The binder, an antibody Fv, covered a helix, neighbouring strands and the C-terminal tail of acetolactate synthase from Thiotrichales. All structures and binding outcomes were computed, not measured.

Target sequence: MQQKIYFISMTTENALSVLQRISSIFSRHRINIEQMNVFETANKGVSHFSLVLHSNDEKIQKVVRQLAKVIEVIDIQISNSMPITTEEATNKESLKVA

Starting design: VH: EVQLVESGGGLVQPGGSLRLSCAASGFKLRLRDMNWVRQAPGKGLEWVGQIGSTTKGSTTHYAESVKGRFTISRDDSKNSLYLQMNSLKTEDTAVYYCARLSLVASDEAYWGQGTTVTVSS VL: DIVMTQTPLSLSVTPGQPASISCKSSQSLLLPFGFSALNWVLQKPGQSPQRLIYEASFRDSGVPDRFSGSGSGTDFTLKISRVEAEDVGVYYCMQSRKLFTFGQGTKLEIK

Backbone model:
């Protein structure tokens, strides 16, 4: 059961139940959300989601595909970080999916 | 229901100018990356350019073949996309589509019906 | 620029028989987290293009399951298990890793 830390950034239109629908997608894939922040951006009616979670690439792919189908979701960005050891081991991956 | 409808095509002389329009319905055009794609008679599809959503600063990108001659813009109040074409060449003769193209995930792709531009020599 | 190369450029198939179209990219279309930036687009006669496949292998809504996409990196394949009359048109692969680029197209006809 090898998990990594993922950072997901999303931009969404404001609408009733968007937060609940997004949360339900993560729950269906049994992904624990470690942190979630939501705030309205400078563009009126547009919100930003910041999520920190533990998962693996397979589950992240499935969740992102479902998030991309949410009509209010405008864009999605995924990144991860790897533990830093005494030997520098950087695996910096970032992807804009929408 | 998402719809994209292009208009403004026609016959124009080499060196002339033409402005194409794309009226969008069923979504807020300003919140999506939008593209122009063209197809010369009997040829394949060619990407022309993109304007990014307002959340991405509305940045524009162009294919090398049109850079400096074509300009993409958007009017949020009319939910419309535009392609200003200047210094037209005969090789710009094509059907022009506006398109909402997805990058990676299952965000749906949509194409208009196209509008025809003929640049006669 | 990423160059997309399709083979064959023309294909004539008896109804009910399979068809296969190959697409190669000049650069890898592999993205972080295991995503792929390869799409298949169909343009039926007299119609606008429509996407069939995204992420190399995922069918768009309403696309019959006789269409399947496979491949990764630089080599990709679209297969039609049993060609039907409505499948006639031009098939394009399209990369979406760096803006967009289309292959030359493969014209599928019924014999």
């Amino acid at each position: 059961m090898q998990q990594k830390i993922y950072f997901i950034s999303m931009t969404t239109e404001n609408a009733l139940s968007v937060l609940q629908r997004i949360s339900s997608i993560f729950s269906r894939h049994r992904i624990n959300i470690e942190q979630m922040n939501v705030f309205e951006t400078a563009n009126k009616g547009v919100s930003h989601f910041s999520l920190v979670l533990h998962s693996n690439d397979e589950k992240i792919q499935k969740v992102v595909r479902q998030l991309a189908k949410v009509i209010e979701v405008i864009d999605i960005q995924i990144s991860n970080s790897m533990p830093i050891t005494t030997e520098e081991a950087t695996n910096k991956e970032s992807l804009k999916v929408a | 229901e998402v719809q994209l409808v292009e208009s403004g095509g026609g016959l124009v002389q080499p060196g002339g100018s033409l402005r194409l329009s794309c009226a969008a319905s069923g979504f807020k055009l300003r919140l999506r990356d939008m593209n122009w794609v063209r197809q010369a008679p009997g040829k394949g599809l060619e990407w022309v350019g993109q304007i990014g959503s307002t959340t991405k600063g509305s940045t524009t990108h162009y294919a090398e073949s049109v850079k400096g001659r074509f300009t993409i813009s958007r009017d949020d109040s009319k939910n419309s996309l535009y392609l200003q074409m200047n210094s037209l060449k005969t090789e710009d003769t094509a059907v022009y589509y506006c398109a909402r193209l997805s990058l990676v995930a299952s965000d749906e792709a949509y194409w208009g019906q196209g509008t025809t531009v003929t640049v006669s020599s | 620029d990423i160059v997309m190369t399709q083979t064959p450029l023309s294909l004539s198939v008896t109804p009910g028989q399979p068809a296969s179209i190959s697409c190669k990219s000049s650069q890898s279309l592999l993205l972080p987290f295991g995503f792929s930036a390869l799409n298949w687009v169909l343009q039926k006669p007299g119609q606008s293009p429509q996407r069939l496949i995204y992420e190399a292998s995922f069918r768009d809504s309403g696309v019959p399951d006789r269409f399947s996409g496979s491949g990764s990196g630089t080599d990709f394949t679209l297969k039609i298990s049993r060609v039907e009359a409505e499948d006639v048109g031009v098939y394009y692969c399209m990369q979406s890793r760096k803006l967009f680029t289309f292959g030359q197209g493969t014209k599928l006809e019924i014999k």

Numbering is sequential along each chain, and binder residues are marked heavy-chain or light-chain.

Round 1 put phenylalanine in place of heavy-chain Asp107, which only grazed target Ala68. With this mutation, predicted binding was enhanced, and the variant became the working design. The ring lay against target Ala68, Val73, Ile74, Asp75, Ile76, Val97 and Ala98, a mostly nonpolar patch that probably suited it better than a carboxylate.

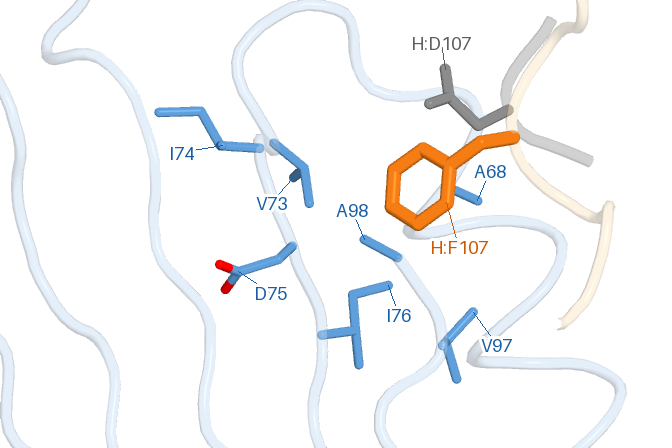
Phenylalanine (orange) in place of heavy-chain Asp107 (gray), with target residues including Ala68, Val73 and Ile76 (blue). Dashes in these pictures mark polar contacts in a single prediction; only those that persist from model to model count as bonds in the text.

Round 2 put glycine in place of heavy-chain Leu31, serine in place of heavy-chain Lys56 and isoleucine in place of light-chain Phe33. On the target, the leucine had touched Val46 and Ile74, the lysine Lys96 and Ala98, and the phenylalanine Tyr6, Gln61, Ile78 to Asn80 and Glu93 to Leu95. Against the working design, the set lost on predicted binding. Glycine and serine made little contact and isoleucine missed the tail, any of which may have contributed.

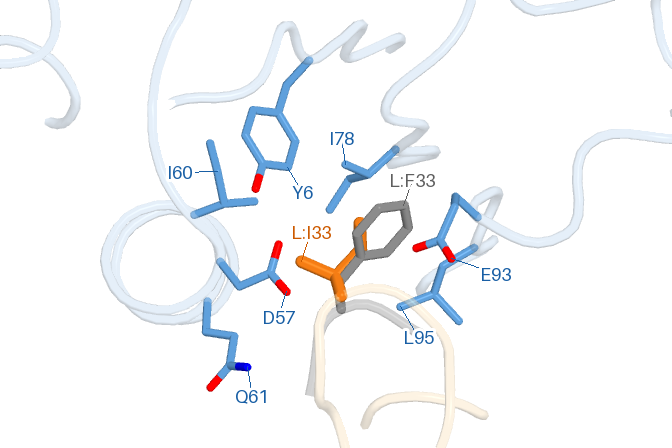
Isoleucine in place of light-chain Phe33, with target Tyr6, Ile78 and Leu95.

Round 3 tried valine in place of heavy-chain Arg32, methionine in place of heavy-chain Phe107 and arginine in place of light-chain Phe33. The original arginine had hydrogen-bonded to the backbone of target Val73 and Ile74, and the rings had covered the target's Ala68 and Tyr6 patches. Predicted binding suffered greatly. No reliable pose emerged, so contacts could not explain why.

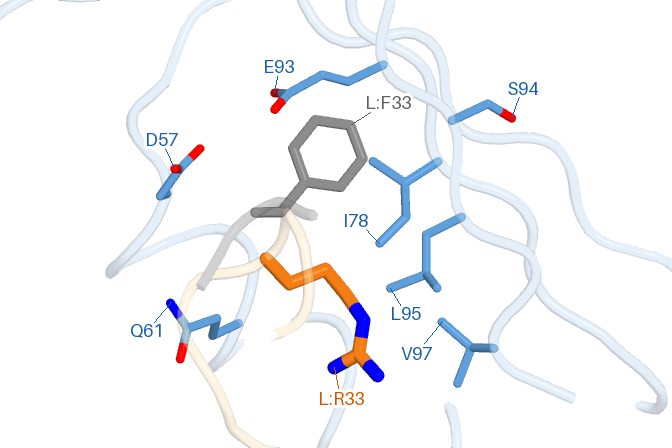
Arginine in place of light-chain Phe33, laid onto the earlier pose near target Ile78 and Leu95.

Round 4 placed leucine at heavy-chain Val104, which touched target Leu95 and Val97 and shared a backbone hydrogen bond with the latter. With leucine present, predicted binding was maintained, and the working design stood. Only the packing against target Val97 persisted, suggesting some tolerance here.

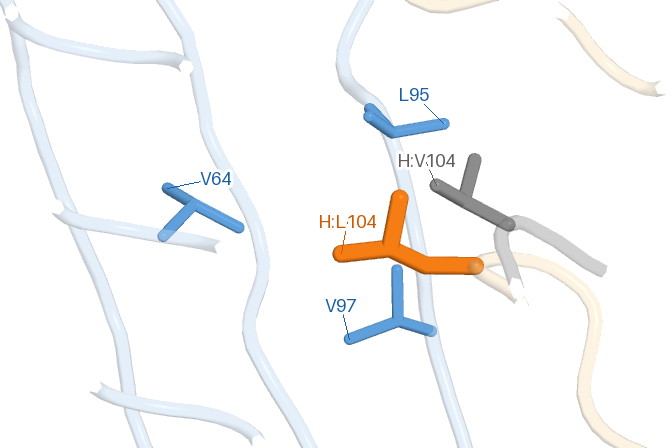
Leucine in place of heavy-chain Val104, with target Val64, Leu95 and Val97.

Round 5 changed the heavy chain alone: isoleucine in place of Val104, alanine in place of Ser106 and leucine in place of Phe107. These had met the target's tail, Arg65 and Ala68 patch, respectively. The combination lost to the working design on computed binding. Isoleucine kept the tail packing without the backbone bond, and alanine met target Lys69. Leucine scarcely reached target Ala68, perhaps leaving that patch underfilled.

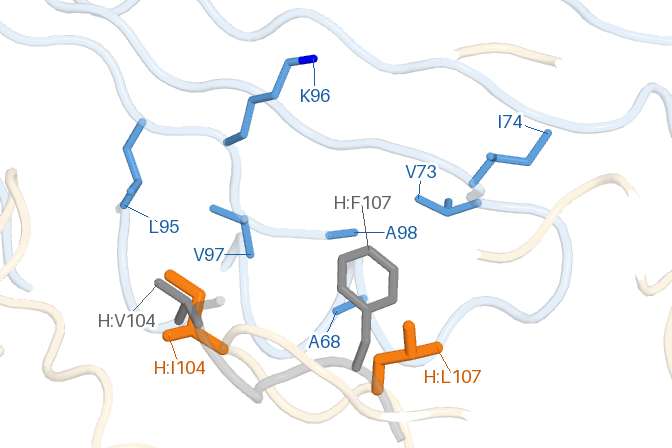
Leucine and isoleucine in place of heavy-chain Phe107 and Val104, with target Ala68, Leu95 and Val97.

Round 6 put tryptophan in place of heavy-chain Ser106, isoleucine in place of heavy-chain Phe107 and tyrosine in place of light-chain Phe33. The originals had contacted target Arg65 and the Ala68 and Tyr6 patches, respectively. Modelled binding suffered. Tryptophan spread over the helix and tyrosine bonded to the backbone of target Asn80, but isoleucine retained only target Ala68 and Ala98, a loss that may have outweighed those gains.

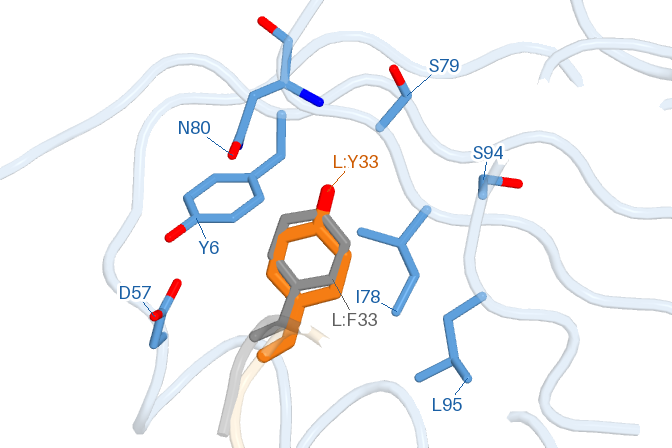
Tyrosine in place of light-chain Phe33, with target Tyr6, Asn80 and Leu95.

Round 7 tested aspartate in place of light-chain Glu55, which rested against target Arg65 in a salt bridge. With aspartate there, binding was predicted to hold, and the working design was unchanged. The shorter acid lost the packing but kept the bridge, so charge probably mattered more than length.

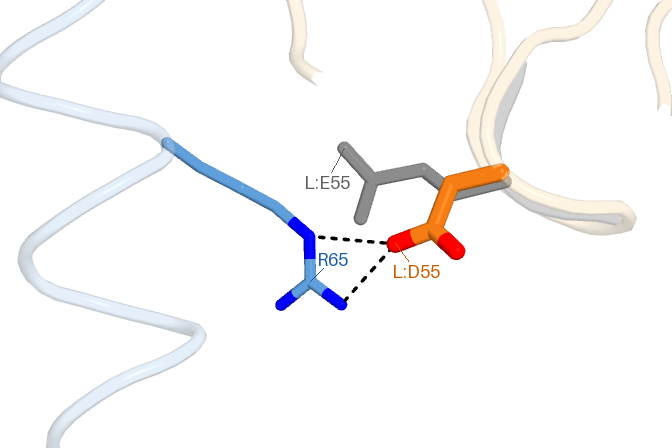
Aspartate in place of light-chain Glu55, with target Arg65.

Round 8 put isoleucine in place of heavy-chain Leu31, and glycine in place of both heavy-chain Arg32 and light-chain Phe58. The heavy-chain pair had engaged target Val46, Val73 and Ile74, and the ring target Arg65. Against the working design, the variant lost heavily on predicted binding. It could not be placed with confidence, possibly because the glycines removed too much support.

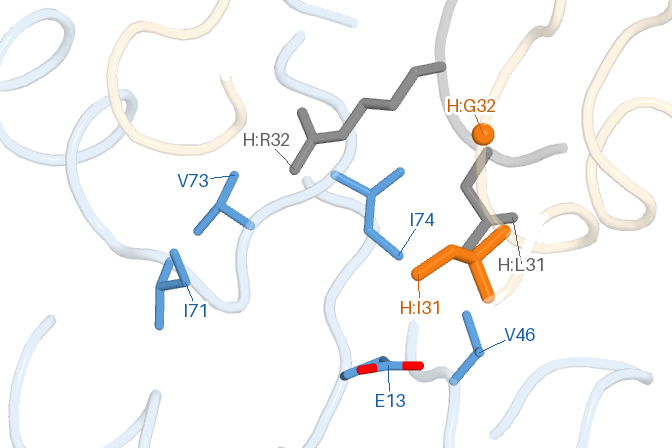
Isoleucine and glycine in place of heavy-chain Leu31 and Arg32, with target Val46, Val73 and Ile74.

Round 9 introduced phenylalanine in place of heavy-chain Val104, tyrosine in place of light-chain Pro32 and tryptophan in place of light-chain Phe35. The valine and proline had lain on the tail, and the old ring against target Gln61, Val64, Ile78 and Leu95. Computed binding suffered severely. The new phenylalanine reached the helix, tyrosine bonded to target Asn80, and tryptophan exchanged target Leu95 for Val97. Heavy-chain Phe107 and light-chain Phe33 both lost tail contacts, which hinted at crowding.

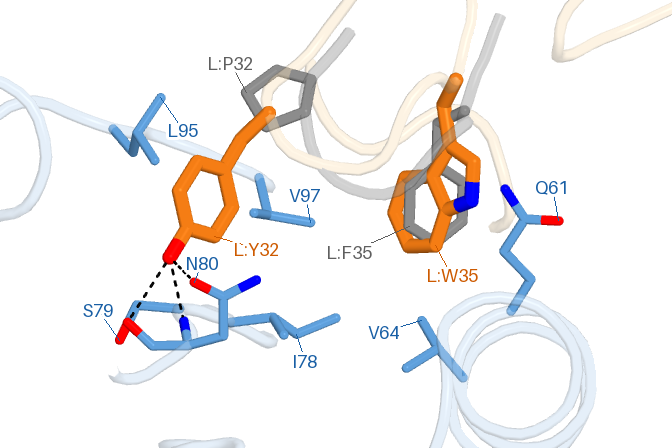
Tryptophan and tyrosine in place of light-chain Phe35 and Pro32, with target Val64, Asn80 and Leu95.

Round 10 put tyrosine in place of heavy-chain Arg32, glutamine in place of light-chain Leu31 and methionine in place of light-chain Phe35. The arginine had bonded to target Val73 and Ile74, and both light-chain residues had touched target Leu95. With these mutations, predicted binding was sharply reduced. The pose was too uncertain to assign a cause.

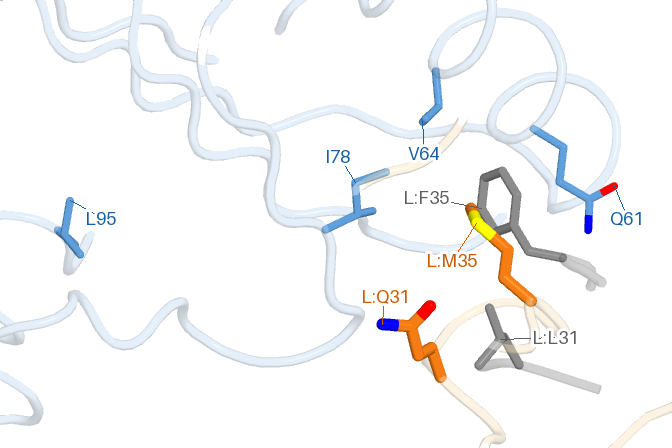
Methionine and glutamine in place of light-chain Phe35 and Leu31, with target Val64, Ile78 and Leu95.

Round 11 tested isoleucine in place of light-chain Phe35, which bridged target Gln61, Val64, Ile78 and Leu95. It fell far behind the working design on modelled binding. Isoleucine merely brushed target Arg65 and Leu95, and contacts elsewhere lapsed. The branched side chain apparently could not span helix, strand and tail as the ring had.

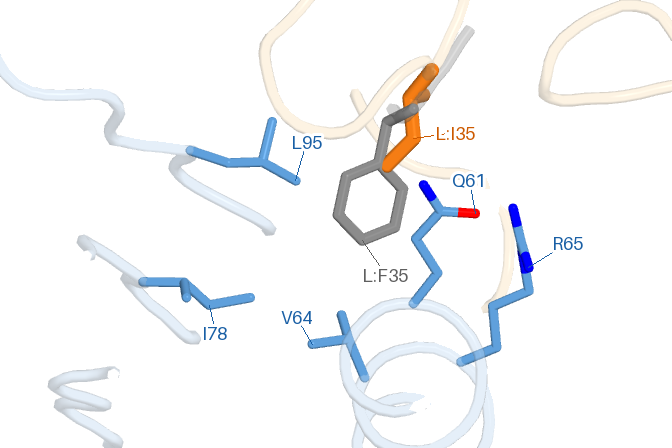
Isoleucine in place of light-chain Phe35, with target Gln61, Val64, Ile78 and Leu95.

Round 12 put asparagine in place of heavy-chain Lys28, tyrosine in place of heavy-chain Arg32 and histidine in place of light-chain Gly34. On the target, the lysine had paired with Glu13, the arginine had bonded to Val73 and Ile74, and the glycine had skimmed Asp57 and Gln61. Predicted binding was essentially unaffected, and the set was not kept. Asparagine hydrogen-bonded to target Glu13, tyrosine leaned on target Ile74, and histidine bonded to target Asp57, perhaps offsetting the lost salt bridge and backbone bonds.

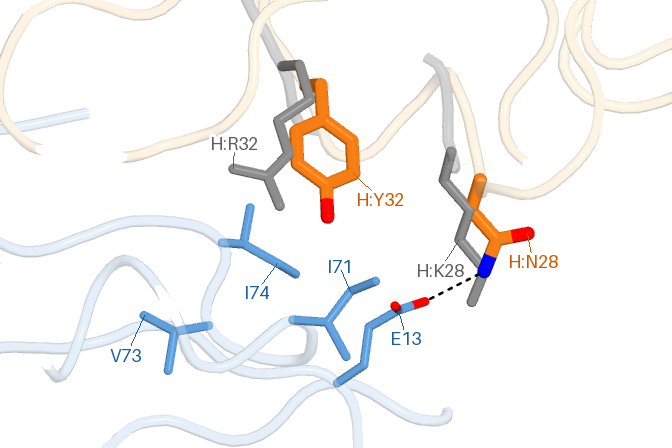
Tyrosine and asparagine in place of heavy-chain Arg32 and Lys28, with target Glu13 and Ile74.

Round 13 tried methionine in place of heavy-chain Phe107, the ring on the target's Ala68 patch. With methionine applied, computed binding was maintained, and phenylalanine stayed in the working design. Methionine reached target Ala68, Val73 and Ala98, suggesting that a long, flexible nonpolar chain could stand in for the ring.

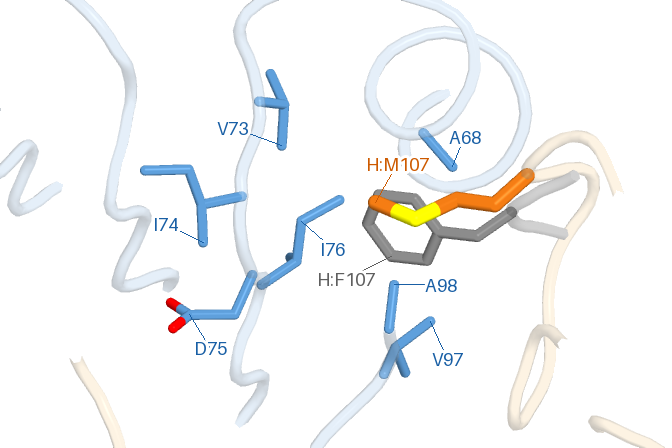
Methionine in place of heavy-chain Phe107, with target Ala68, Val73 and Ala98.

Round 14 put tryptophan in place of both heavy-chain Lys56 and light-chain Tyr54, and valine in place of light-chain Gly34. The lysine had touched target Lys96 and bonded to the Ala98 backbone, while the others had grazed the helix. Against the working design, predicted binding was far weaker. No dependable pose resulted, leaving the added bulk only a possible cause.

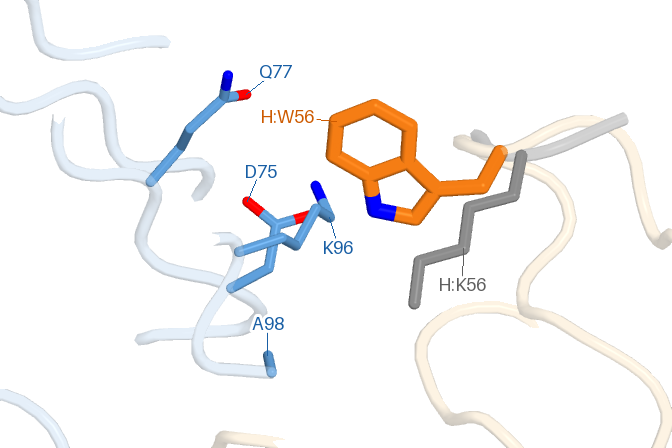
Tryptophan in place of heavy-chain Lys56, laid onto the earlier pose near target Lys96 and Ala98.

Round 15 put arginine in place of heavy-chain Leu103, methionine in place of heavy-chain Val104 and tyrosine in place of light-chain Phe33. The leucine had skirted the tail, the valine had held target Leu95 and Val97, and the ring had covered the target's Tyr6 patch. Predicted binding improved, and all three entered the working design. Arginine made little contact, and methionine kept the tail packing. Tyrosine added hydrogen bonds to the backbone of target Asn80 and Glu93, a plausible contribution that was not isolated.

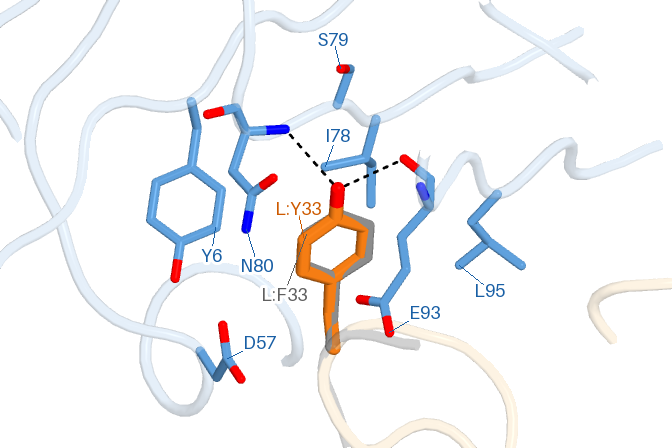
Tyrosine in place of light-chain Phe33, with target Tyr6, Asn80 and Glu93.

Round 16 introduced leucine in place of heavy-chain Arg32, tyrosine in place of heavy-chain Ser106 and phenylalanine in place of light-chain Gly34. The arginine had bonded to the backbone of target Ile71 and Val73, the serine had touched target Arg65, and the glycine had grazed target Gln61. With these applied, expected binding was greatly reduced. The model gave no trustworthy pose, so lost hydrogen bonds and crowding remained conjectures.

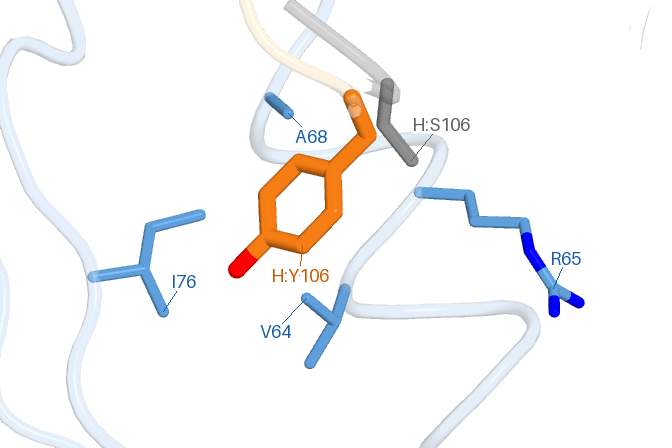
Tyrosine in place of heavy-chain Ser106, with target Val64, Arg65 and Ala68.

Round 17 put isoleucine in place of heavy-chain Leu31, tyrosine in place of heavy-chain Phe107 and serine in place of light-chain Phe35. The leucine had touched target Glu13, Val46 and Ile74, and the rings had covered the surfaces around target Ala68 and Val64. The variant lost badly to the working design on predicted binding. The pose shifted: isoleucine missed target Val46, tyrosine kept only target Ala68, and serine hardly touched the helix. Losing both rings' packing probably loosened the interface.

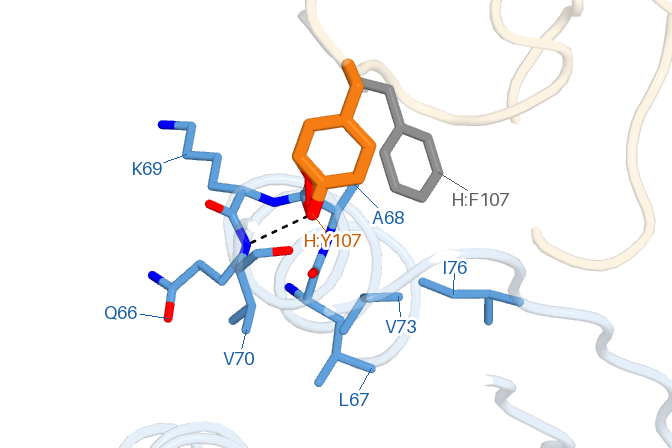
Tyrosine in place of heavy-chain Phe107, with target Ala68, Val73 and Ile76.

Round 18 put leucine in place of heavy-chain Met104, glycine in place of heavy-chain Ser106 and phenylalanine in place of light-chain Tyr33. These had contacted the target's tail, Arg65 and Tyr6 patch, respectively. Modelled binding improved, and the set was kept. Leucine packed on the tail and restored the backbone bond to target Val97, while phenylalanine gave up the tyrosine's extra hydrogen bonds but reached target Ser94. Glycine made little contact, yet may have let the loop settle, since heavy-chain Ala105 now met target Val64 and Arg65, and heavy-chain Arg103 bonded to the backbone of target Lys96.

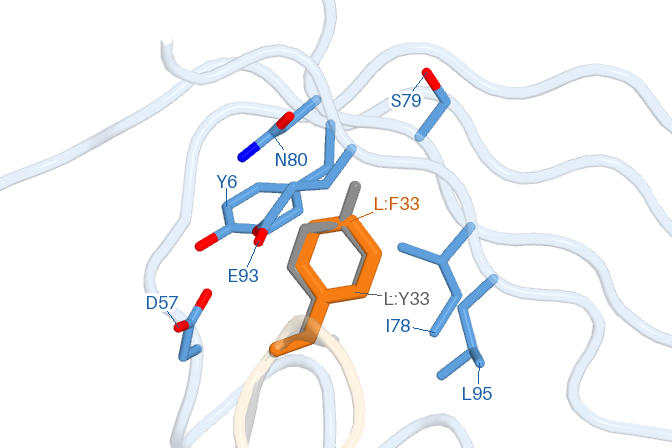
Phenylalanine in place of light-chain Tyr33, with target Tyr6, Ile78 and Leu95.

This variant was the best overall, with a confidently modelled interface and far better predicted binding than the start. It differed from the start only at heavy-chain Arg103, Leu104, Gly106 and Phe107, all in CDR-H3.

Final design: VH: EVQLVESGGGLVQPGGSLRLSCAASGFKLRLRDMNWVRQAPGKGLEWVGQIGSTTKGSTTHYAESVKGRFTISRDDSKNSLYLQMNSLKTEDTAVYYCARLSRLAGFEAYWGQGTTVTVSS VL: DIVMTQTPLSLSVTPGQPASISCKSSQSLLLPFGFSALNWVLQKPGQSPQRLIYEASFRDSGVPDRFSGSGSGTDFTLKISRVEAEDVGVYYCMQSRKLFTFGQGTKLEIK

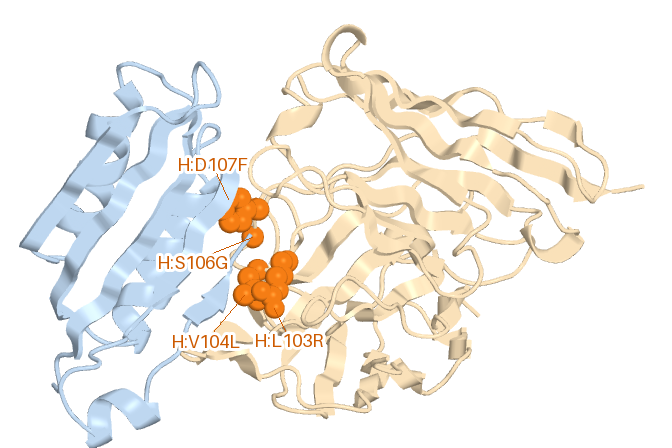
The final complex, with the target pale blue, the binder pale orange and side chains that differ from the start as orange spheres.

The predictions favored nonpolar side chains that joined the target's helix and strands to its tail. Light-chain Phe35 was the clearest requirement, as every variant lacking it fared far worse. Heavy-chain position 107 suited phenylalanine or methionine, both of which reached target Val73. Light-chain position 33 suited phenylalanine or tyrosine, and heavy-chain position 104 accepted valine, leucine or methionine against target Val97.

Around this core, the predictions favored a small residue at heavy-chain position 106, either acid at light-chain position 55 facing target Arg65, and heavy-chain Arg32 on the backbone near target Val73, although tyrosine was tolerated there in one combination. They argued against shrinking the central rings to branched or small polar side chains, and against adding several bulky residues at once.